# Fitting a minibinder to a loop-rich surface of CheD

A site made largely of loops, with hydrophobic side chains lying among lysines and exposed backbone groups, poses a mixed chemical problem. A binder has to cover the nonpolar surface without burying polar groups that then lack a partner. The target here is the probable chemoreceptor glutamine deamidase CheD from Methanococcus maripaludis, and the binder is a 64-residue minibinder. All structures and effects come from computational assessment of the interface, not from experiment.

Target sequence: MVLKVKMGDIGVAKSPESIETLLGSCVAIILYDRGKKIGGVAHVMLPKSRNSSEKNPGKYANTAIPELINRMAKLGARKDKLTTKLAGGAAMFKCNSNTIDVGKKNIEASREEVKKMGLRIASEDLGGDTGRTITLSLKDGSVLVRTGSELKTI

Starting binder: RNLFGMSREERKEYQKDFLKFFLPDSDIKLDESDLEALFRQFTGDEKVDPEEFQDFLENYRELQ

Backbone model:
Amino acid sequence: MVLKVKMGDIGVAKSPESIETLLGSCVAIILYDRGKKIGGVAHVMLPKSRNSSEKNPGKYANTAIPELINRMAKLGARKDKLTTKLAGGAAMFKCNSNTIDVGKKNIEASREEVKKMGLRIASEDLGGDTGRTITLSLKDGSVLVRTGSELKTI
Amino acid sequence: RNLFGMSREERKEYQKDFLKFFLPDSDIKLDESDLEALFRQFTGDEKVDPEEFQDFLENYRELQ
């Protein structure tokens, strides 16, 4: 069964399920507990929420990570066992001005918030100018990245 | 909730948050071509829905 995570959402699951999301300038924050085979994906749209009581925590890098950890913990995951993978943040539709790069700002915020939480980044596939579809397999924590006709695993 | 499951009013609020965060702090005004490119980054879609883009333009003007 494949759980699809839409823009601004969080999905968590156990083996043998998979979690899939389609990314443009948004960043997927992907957490996995190898021992428990529990994982989660947040599809982050914006770098930072100004509201500490955010109703939709998956939308923002700073609120998505605590919520993702909490939902995974309710399934039995342990924070000290989590590894992190990041994907997305493409600049698909560039402005004339180089000062506006939504993907770049989401990448920077996602890396910063992961570091603040003390999480280890195991792999990344970030930036570029092409959209991605990612699939997290909870059997082993591998992330398949499709970019057009190209496939790779991170 | 995700962007595609939102009401039009909820999407307008997201547009405002997006613009507030990603617009430069300067007084430099973006032209419509730049705003269209920025809107496409917001939606992740090459197609531009005219009504949604008008909402985006109105939000931009209100922030000026």

Each mutant is made from, and compared with, the current lead. At first this is the starting binder, which the model cannot place reliably on CheD. Replacements are always in the binder.

## The binder's loops and first helix

N2->E, in the N-terminal loop, is predicted to be neutral. It trades an amide for a negative charge, but neither version docks convincingly, so there are no contacts to compare.

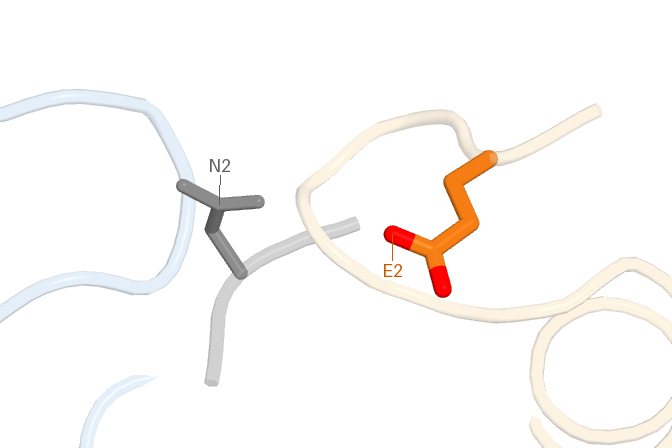
N2->E, with the old binder laid onto the new pose, the old side chain gray and the new one orange; target residues, blue in close-ups, are too distant to be drawn. Each close-up shows one of several predicted models, with close polar atoms joined by dashes; the description keeps to bonds found in a majority of the models.

Combining N2->E with D45->S, in the loop after helix 2, also has a neutral predicted effect. The pair moves a negative charge from one loop to another, and the binder's placement remains uncertain.

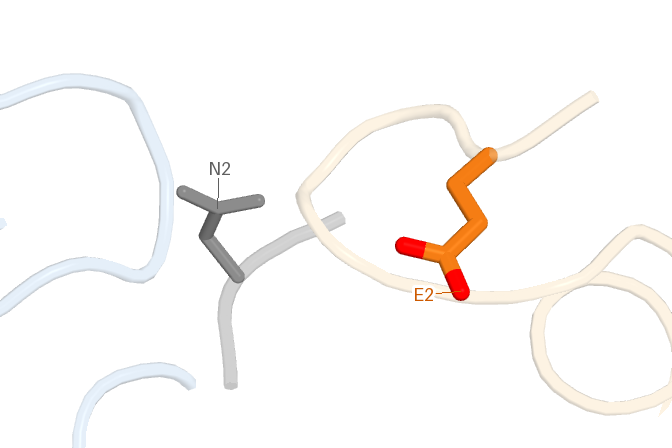
N2->E, with the old binder laid onto the new pose and no target residue near enough to draw.

With Y14->H and F21->Y, both in helix 1, the mutant is more likely to bind, by the model, and becomes the current lead. A defined pose appears. Binder H14 hydrogen-bonds to the backbone of target M7 and to target K59, and rests against M45 and K59 of CheD. Binder Y21 lies on target L46 and P47. Histidine is smaller than tyrosine and can both donate and accept hydrogen bonds, which may suit this partly polar spot, although the pair does not reveal each replacement's share.

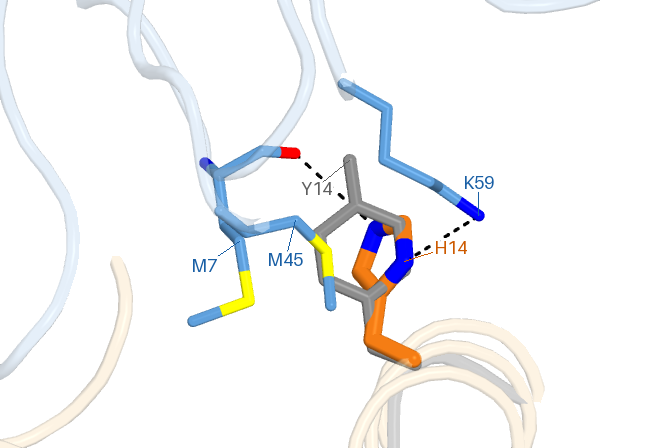
Y14->H beside target M7, M45 and K59, with the old binder laid onto the new pose.

## The two helices and their flanking loops

F22->M in helix 1 with D34->Y in helix 2 is predicted to be deleterious. In the current lead, F22 sits among target L46, P47, I100, V102 and K105, while D34 touches target C95. The mutant has no dependable pose. A flexible methionine may cover this hydrophobic patch less well than a ring, but the bulky tyrosine could also be responsible.

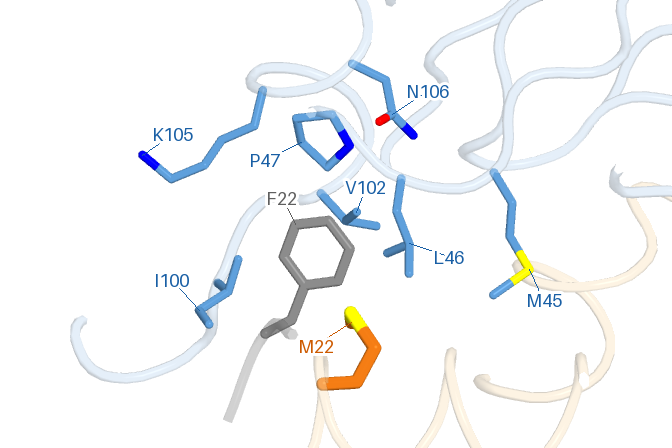
F22->M among target L46, P47, I100, V102 and K105.

Y21->F in helix 1, together with Q41->Y in helix 2, makes binding far less likely, by the model. Beforehand, binder Y21 contacts target L46 and P47, and binder Q41 meets target M92 while its backbone hydrogen-bonds to target S25. Afterwards the binder cannot be placed with confidence. A large ring might disturb that close backbone approach, though its effect cannot be separated from the loss of the Y21 hydroxyl.

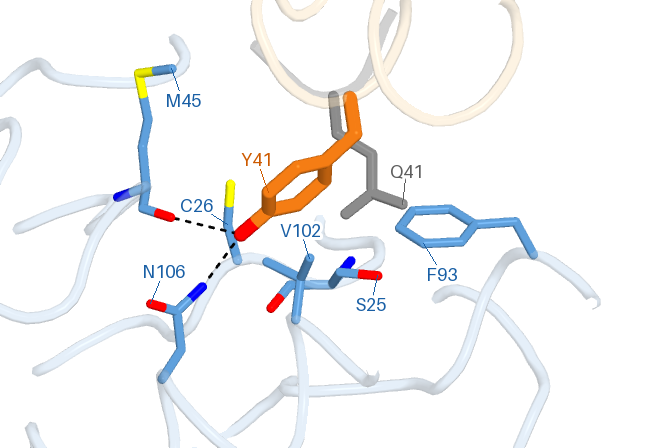
Q41->Y near target S25, C26, M45, F93 and V102, with the old binder laid onto the new pose.

The loop replacements N2->F and I28->N are neutral in the prediction, and neither is kept. Binder N2 only grazes target L22, whereas F2 lies along target L22, L23 and G24. Binder position 28 has no persistent contact in either form. Elsewhere, the backbone of binder G5 bonds to target K6, binder M6 meets target M7, and binder E13 forms a salt bridge with target K55. These added contacts bring no evident advantage.

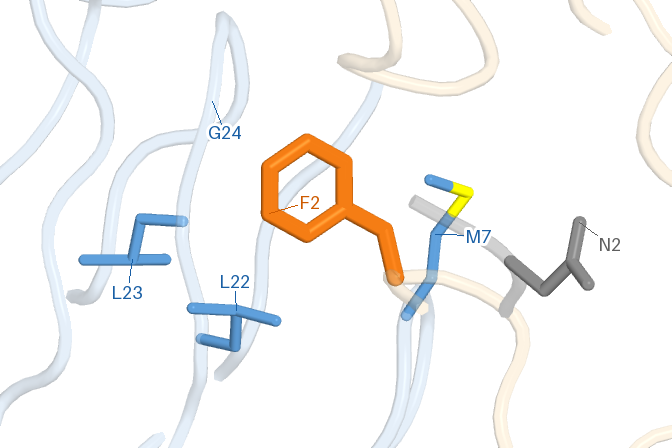
N2->F beside target M7, L22, L23 and G24, with the old binder laid onto the new pose.

A37->L and Q41->M, a turn apart in helix 2, have a deleterious predicted effect. The current lead sets A37 against target F93 and Q41 against target S25 and M92, but the mutant has no well-defined placement. Extra bulk at position 37 or loss of the amide at position 41 could each be the cause.

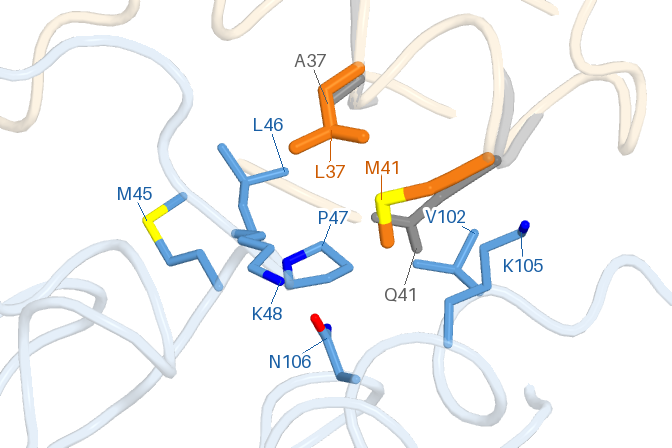
Q41->M and A37->L near target M45, L46, P47, V102 and K105, with the old binder laid onto the new pose.

H14->D, alone in helix 1, leaves the binder less likely to bind, by the model. The histidine bonds to target M7 and K59 and covers target M45, and without it the pose becomes uncertain. Aspartate might seem a natural partner for a lysine, but it has no ring and its charged side chain cannot donate a hydrogen bond. This position probably needs more than a complementary charge.

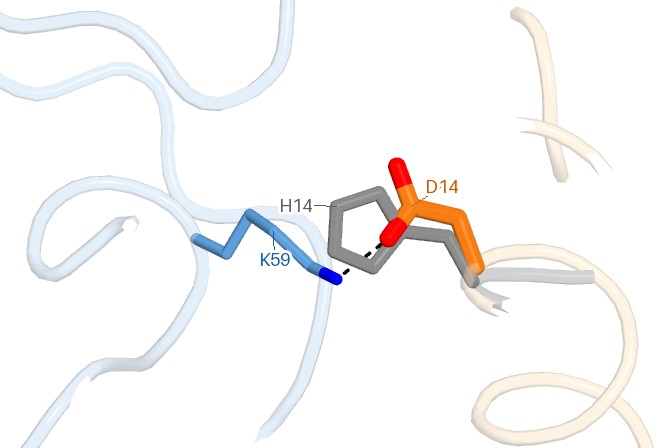
H14->D near target K59, with the old binder laid onto the new pose.

F4->E in the N-terminal loop with F22->Y in helix 1 is predicted to be strongly beneficial, and both pass into the current lead. Binder F4 lies against target K4, T21 and L22, whereas E4 merely brushes target K6 and L22. Binder Y22 retains contact with target L46, I100, V102 and K105, though not P47, and binder M6 gains target M7. Glutamate may suit the nearby lysines, and tyrosine keeps a ring on the hydrophobic patch while adding a polar tip. The contacts do not explain the size of the gain or show which replacement supplies it.

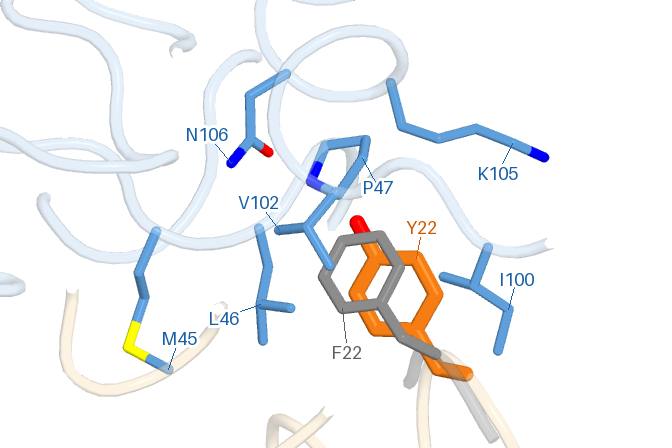
F22->Y among target L46, P47, I100, V102 and K105.

For Y22->W with the helix 2 replacement S33->D, the predicted effect is strongly deleterious. Tryptophan keeps target I100, V102 and K105 but loses L46, and binder position 33 makes no lasting contact before or after. Binder N2 gains a backbone hydrogen bond with target M7, and binder I28 reaches target N98 and I100. However, binder D17 and F42 leave target K59 and M45, respectively, suggesting that the binder sits differently.

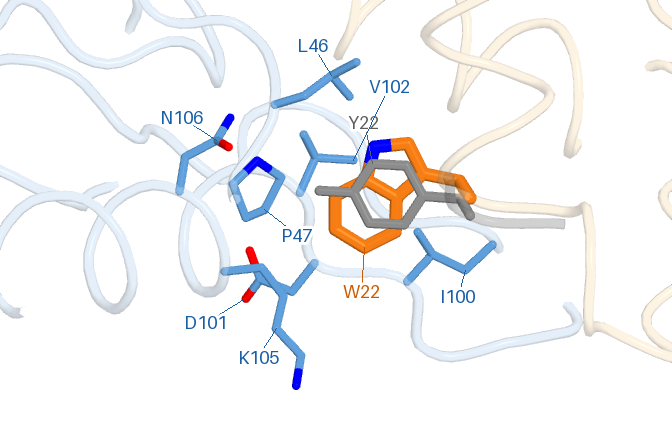
Y22->W among target L46, I100, D101, V102 and K105.

The mutant carrying Y22->M and, just after helix 2, G44->H is much less likely to bind, by the model. It lacks both the ring on the target's L46 patch and the glycine that skims target M92 and F93, and no reliable pose emerges. Poorer packing by methionine and crowding by histidine are both plausible.

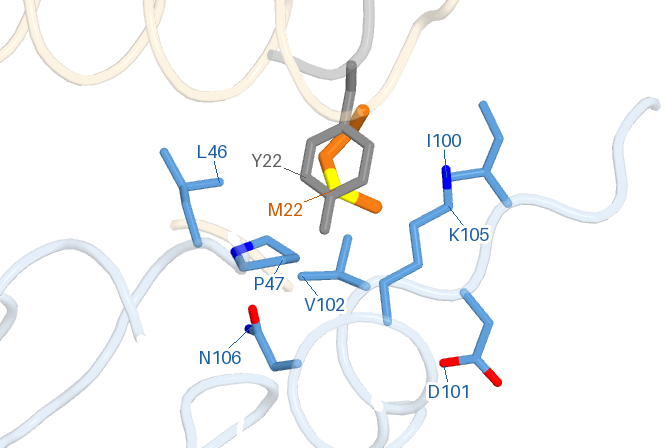
Y22->M among target L46, P47, I100, V102 and K105.

## Around target G24, F93 and the L46 patch

E46->K, in the loop after helix 2, is predicted to be neutral and is not adopted. Both side chains lean on target F93, presumably through their methylene groups, whatever the terminal charge. Binder M6, D17 and D34 lose their respective contacts with target M7, K59 and S97, at no apparent net cost.

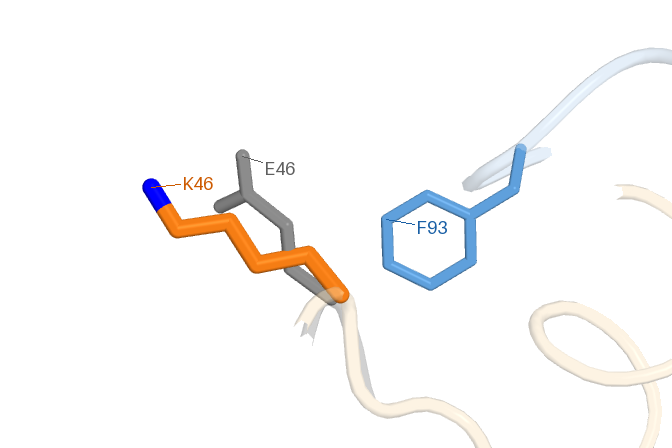
E46->K beside target F93.

N2->E and E46->K together make the mutant slightly more likely to bind, by the model, and it becomes the current lead. Binder N2 already touches target M7 and bonds to the backbone of target G24. E2 keeps these contacts, packs against target L23, G24 and C26, and adds a hydrogen bond to the C26 backbone. Binder K46 stays on target F93. Since E46->K alone is neutral in the same lead, the small gain seems to require the glutamate, whose carboxylate suits backbone NH groups. Its earlier neutrality may reflect the lack of a settled pose.

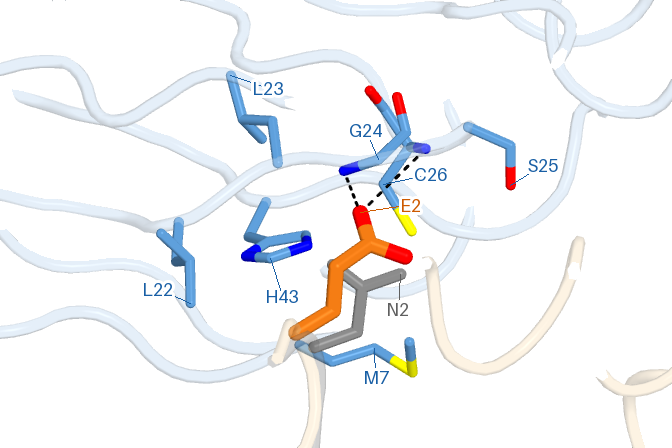
N2->E beside target M7, L23, G24, S25 and C26.

E10->D in helix 1 with A37->Y in helix 2 proves strongly deleterious in the prediction. The salt bridge from binder E10 to target K6 disappears, plausibly because aspartate is a methylene shorter. Where A37 touches target C95, Y37 spreads over target F93, K94, C95 and T99 and bonds to the F93 backbone. Binder E2 and E4 gain contacts with target L22 and K6, while binder L3 loses target M7. Either the broken salt bridge or the added bulk could outweigh the new contacts.

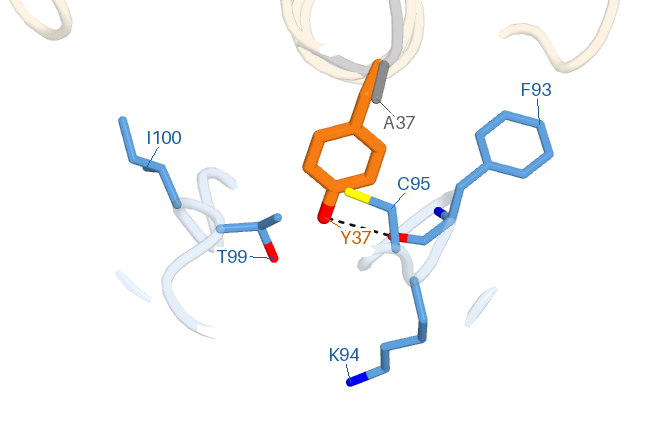
A37->Y among target F93, K94, C95, T99 and I100.

Pairing Y22->W with A37->F makes binding far less likely, by the model. The current lead has Y22 on target L46, I100 and V102, and A37 on target C95, whereas the mutant cannot be docked with confidence. Enlarging a side chain on each helix may keep the pair from seating.

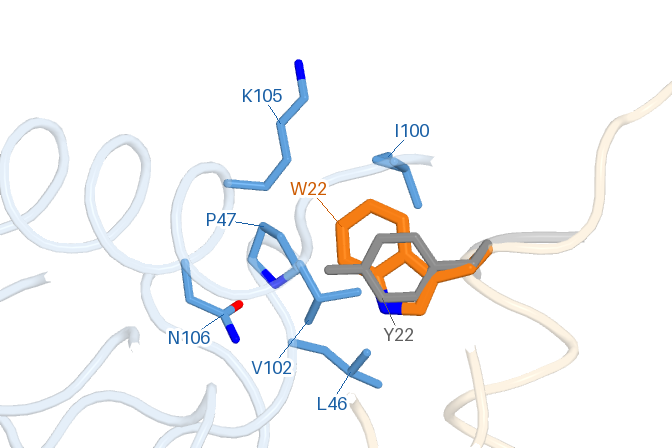
Y22->W near target L46, P47, I100, V102 and K105.

E2->L with Q41->Y is predicted to be highly deleterious. In the current lead, E2 bonds to the backbone of target G24 and C26, and the Q41 side chain to that of target I100 and V102. Leucine's side chain cannot form such bonds, and tyrosine is unlikely to mimic the amide's geometry. Either loss could explain why the mutant's pose is unresolved.

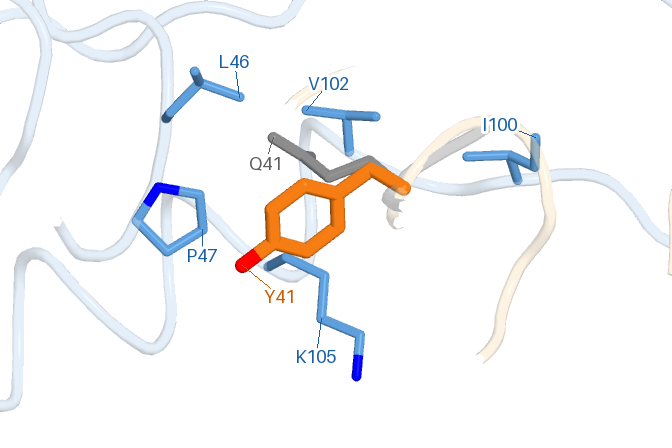
Q41->Y near target L46, P47, I100, V102 and K105, with the old binder laid onto the new pose.

With E2->W and A37->Y, the model finds binding much less likely. The pose changes: binder position 2 leaves the target's G24 loop for C95, N98 and I100, while binder position 37 moves from target C95 to L46, P47 and K105. Both rings find surface to cover, but apparently in a poorer overall arrangement.

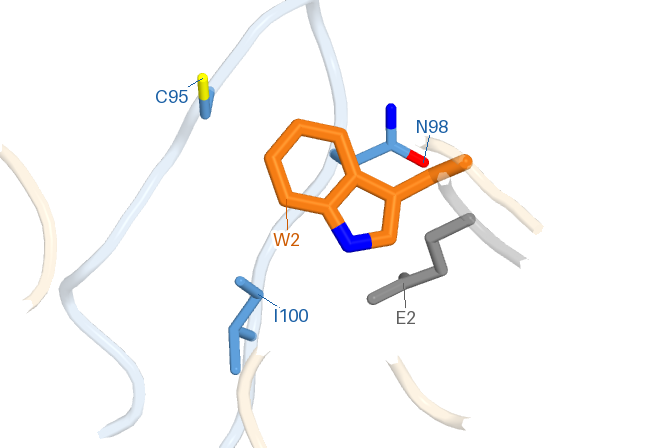
E2->W near target C95, N98 and I100, with the old binder laid onto the new pose.

R40->K, in helix 2, is predicted to be slightly beneficial and joins the current lead. Both residues are positive, and both rest on target F93. The slimmer lysine may fit more easily, but the unchanged contact does not explain the gain.

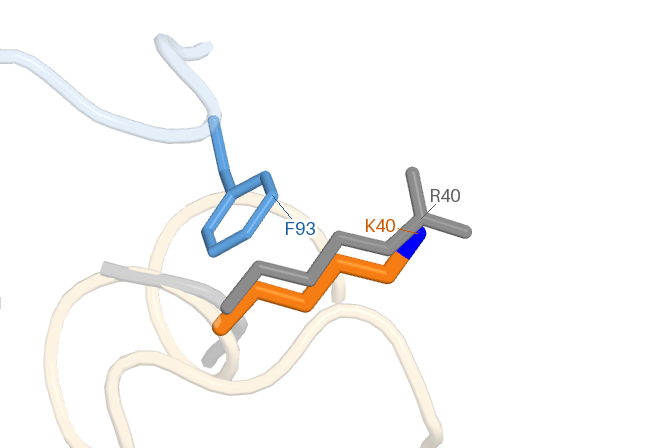
R40->K beside target F93.

Y22->W on its own has a strongly deleterious predicted effect. Tryptophan retains target L46, I100, V102 and K105 and adds P47. Binder E13 gains a salt bridge with target K55 and binder Y21 reaches target K48, while binder M6 loses target K6 and binder D34 shifts its hydrogen bond from the backbone of target N96 to the side chain. These changes do not obviously explain the penalty, though the larger indole may fit awkwardly. Tryptophan could therefore account for the losses in both earlier mutants containing it, without proving its partner replacements harmless.

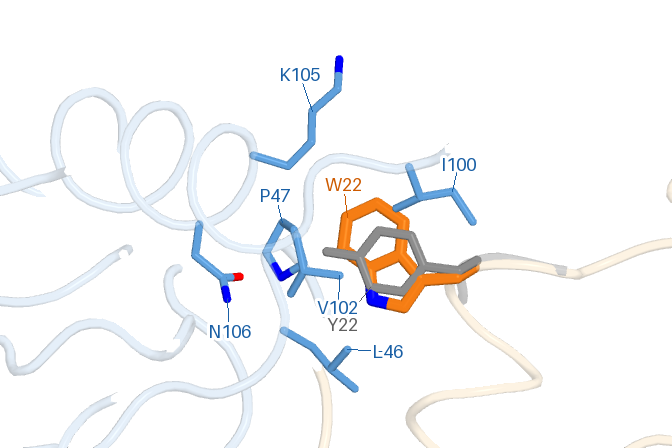
Y22->W among target L46, P47, I100, V102, K105 and N106.

## The assembled interface

The best design carries N2->E, F4->E, Y14->H, F21->Y, F22->Y, R40->K and E46->K. By the model, it is far more likely to bind than the starting binder, and its interface is predicted with moderate confidence.

Final binder: RELEGMSREERKEHQKDFLKYYLPDSDIKLDESDLEALFKQFTGDKKVDPEEFQDFLENYRELQ

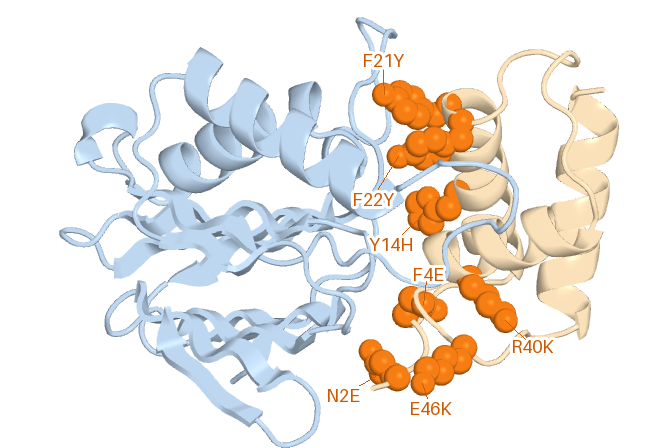
The final complex, with the target pale blue, the binder pale orange and the side chains that differ from the start as orange spheres.

The predictions favor an aromatic face on helix 1, with binder F18, Y21 and Y22 covering target M45, L46, P47, I100 and V102. Tyrosine is the best-supported choice at position 22. Alongside, they favor histidine at position 14, where a compact ring can both pack and hydrogen-bond, and acidic E10 and D17 within reach of target K6 and K59.

On helix 2, the favored design keeps a small A37 against target C95, and polar D34 and Q41 bonded to the backbone of the target stretch from N96 to V102. Binder L38 and F42 add hydrophobic packing, and binder K40 and K46 lean on target F93. Glutamates at binder positions 2 and 4 accompany gains, but neither holds a steady contact in the final model, so their roles are less certain.

The clearest replacements to avoid are tryptophan at position 22 and aspartate at position 14, each tested alone. Evidence from paired replacements also argues, less firmly, against methionine at 22, large residues at 37, a shorter acid at 10 and loss of the glutamine at 41. Overall, the predictions favor fitted side chains and preserved hydrogen bonds over bulk that merely touches more of CheD.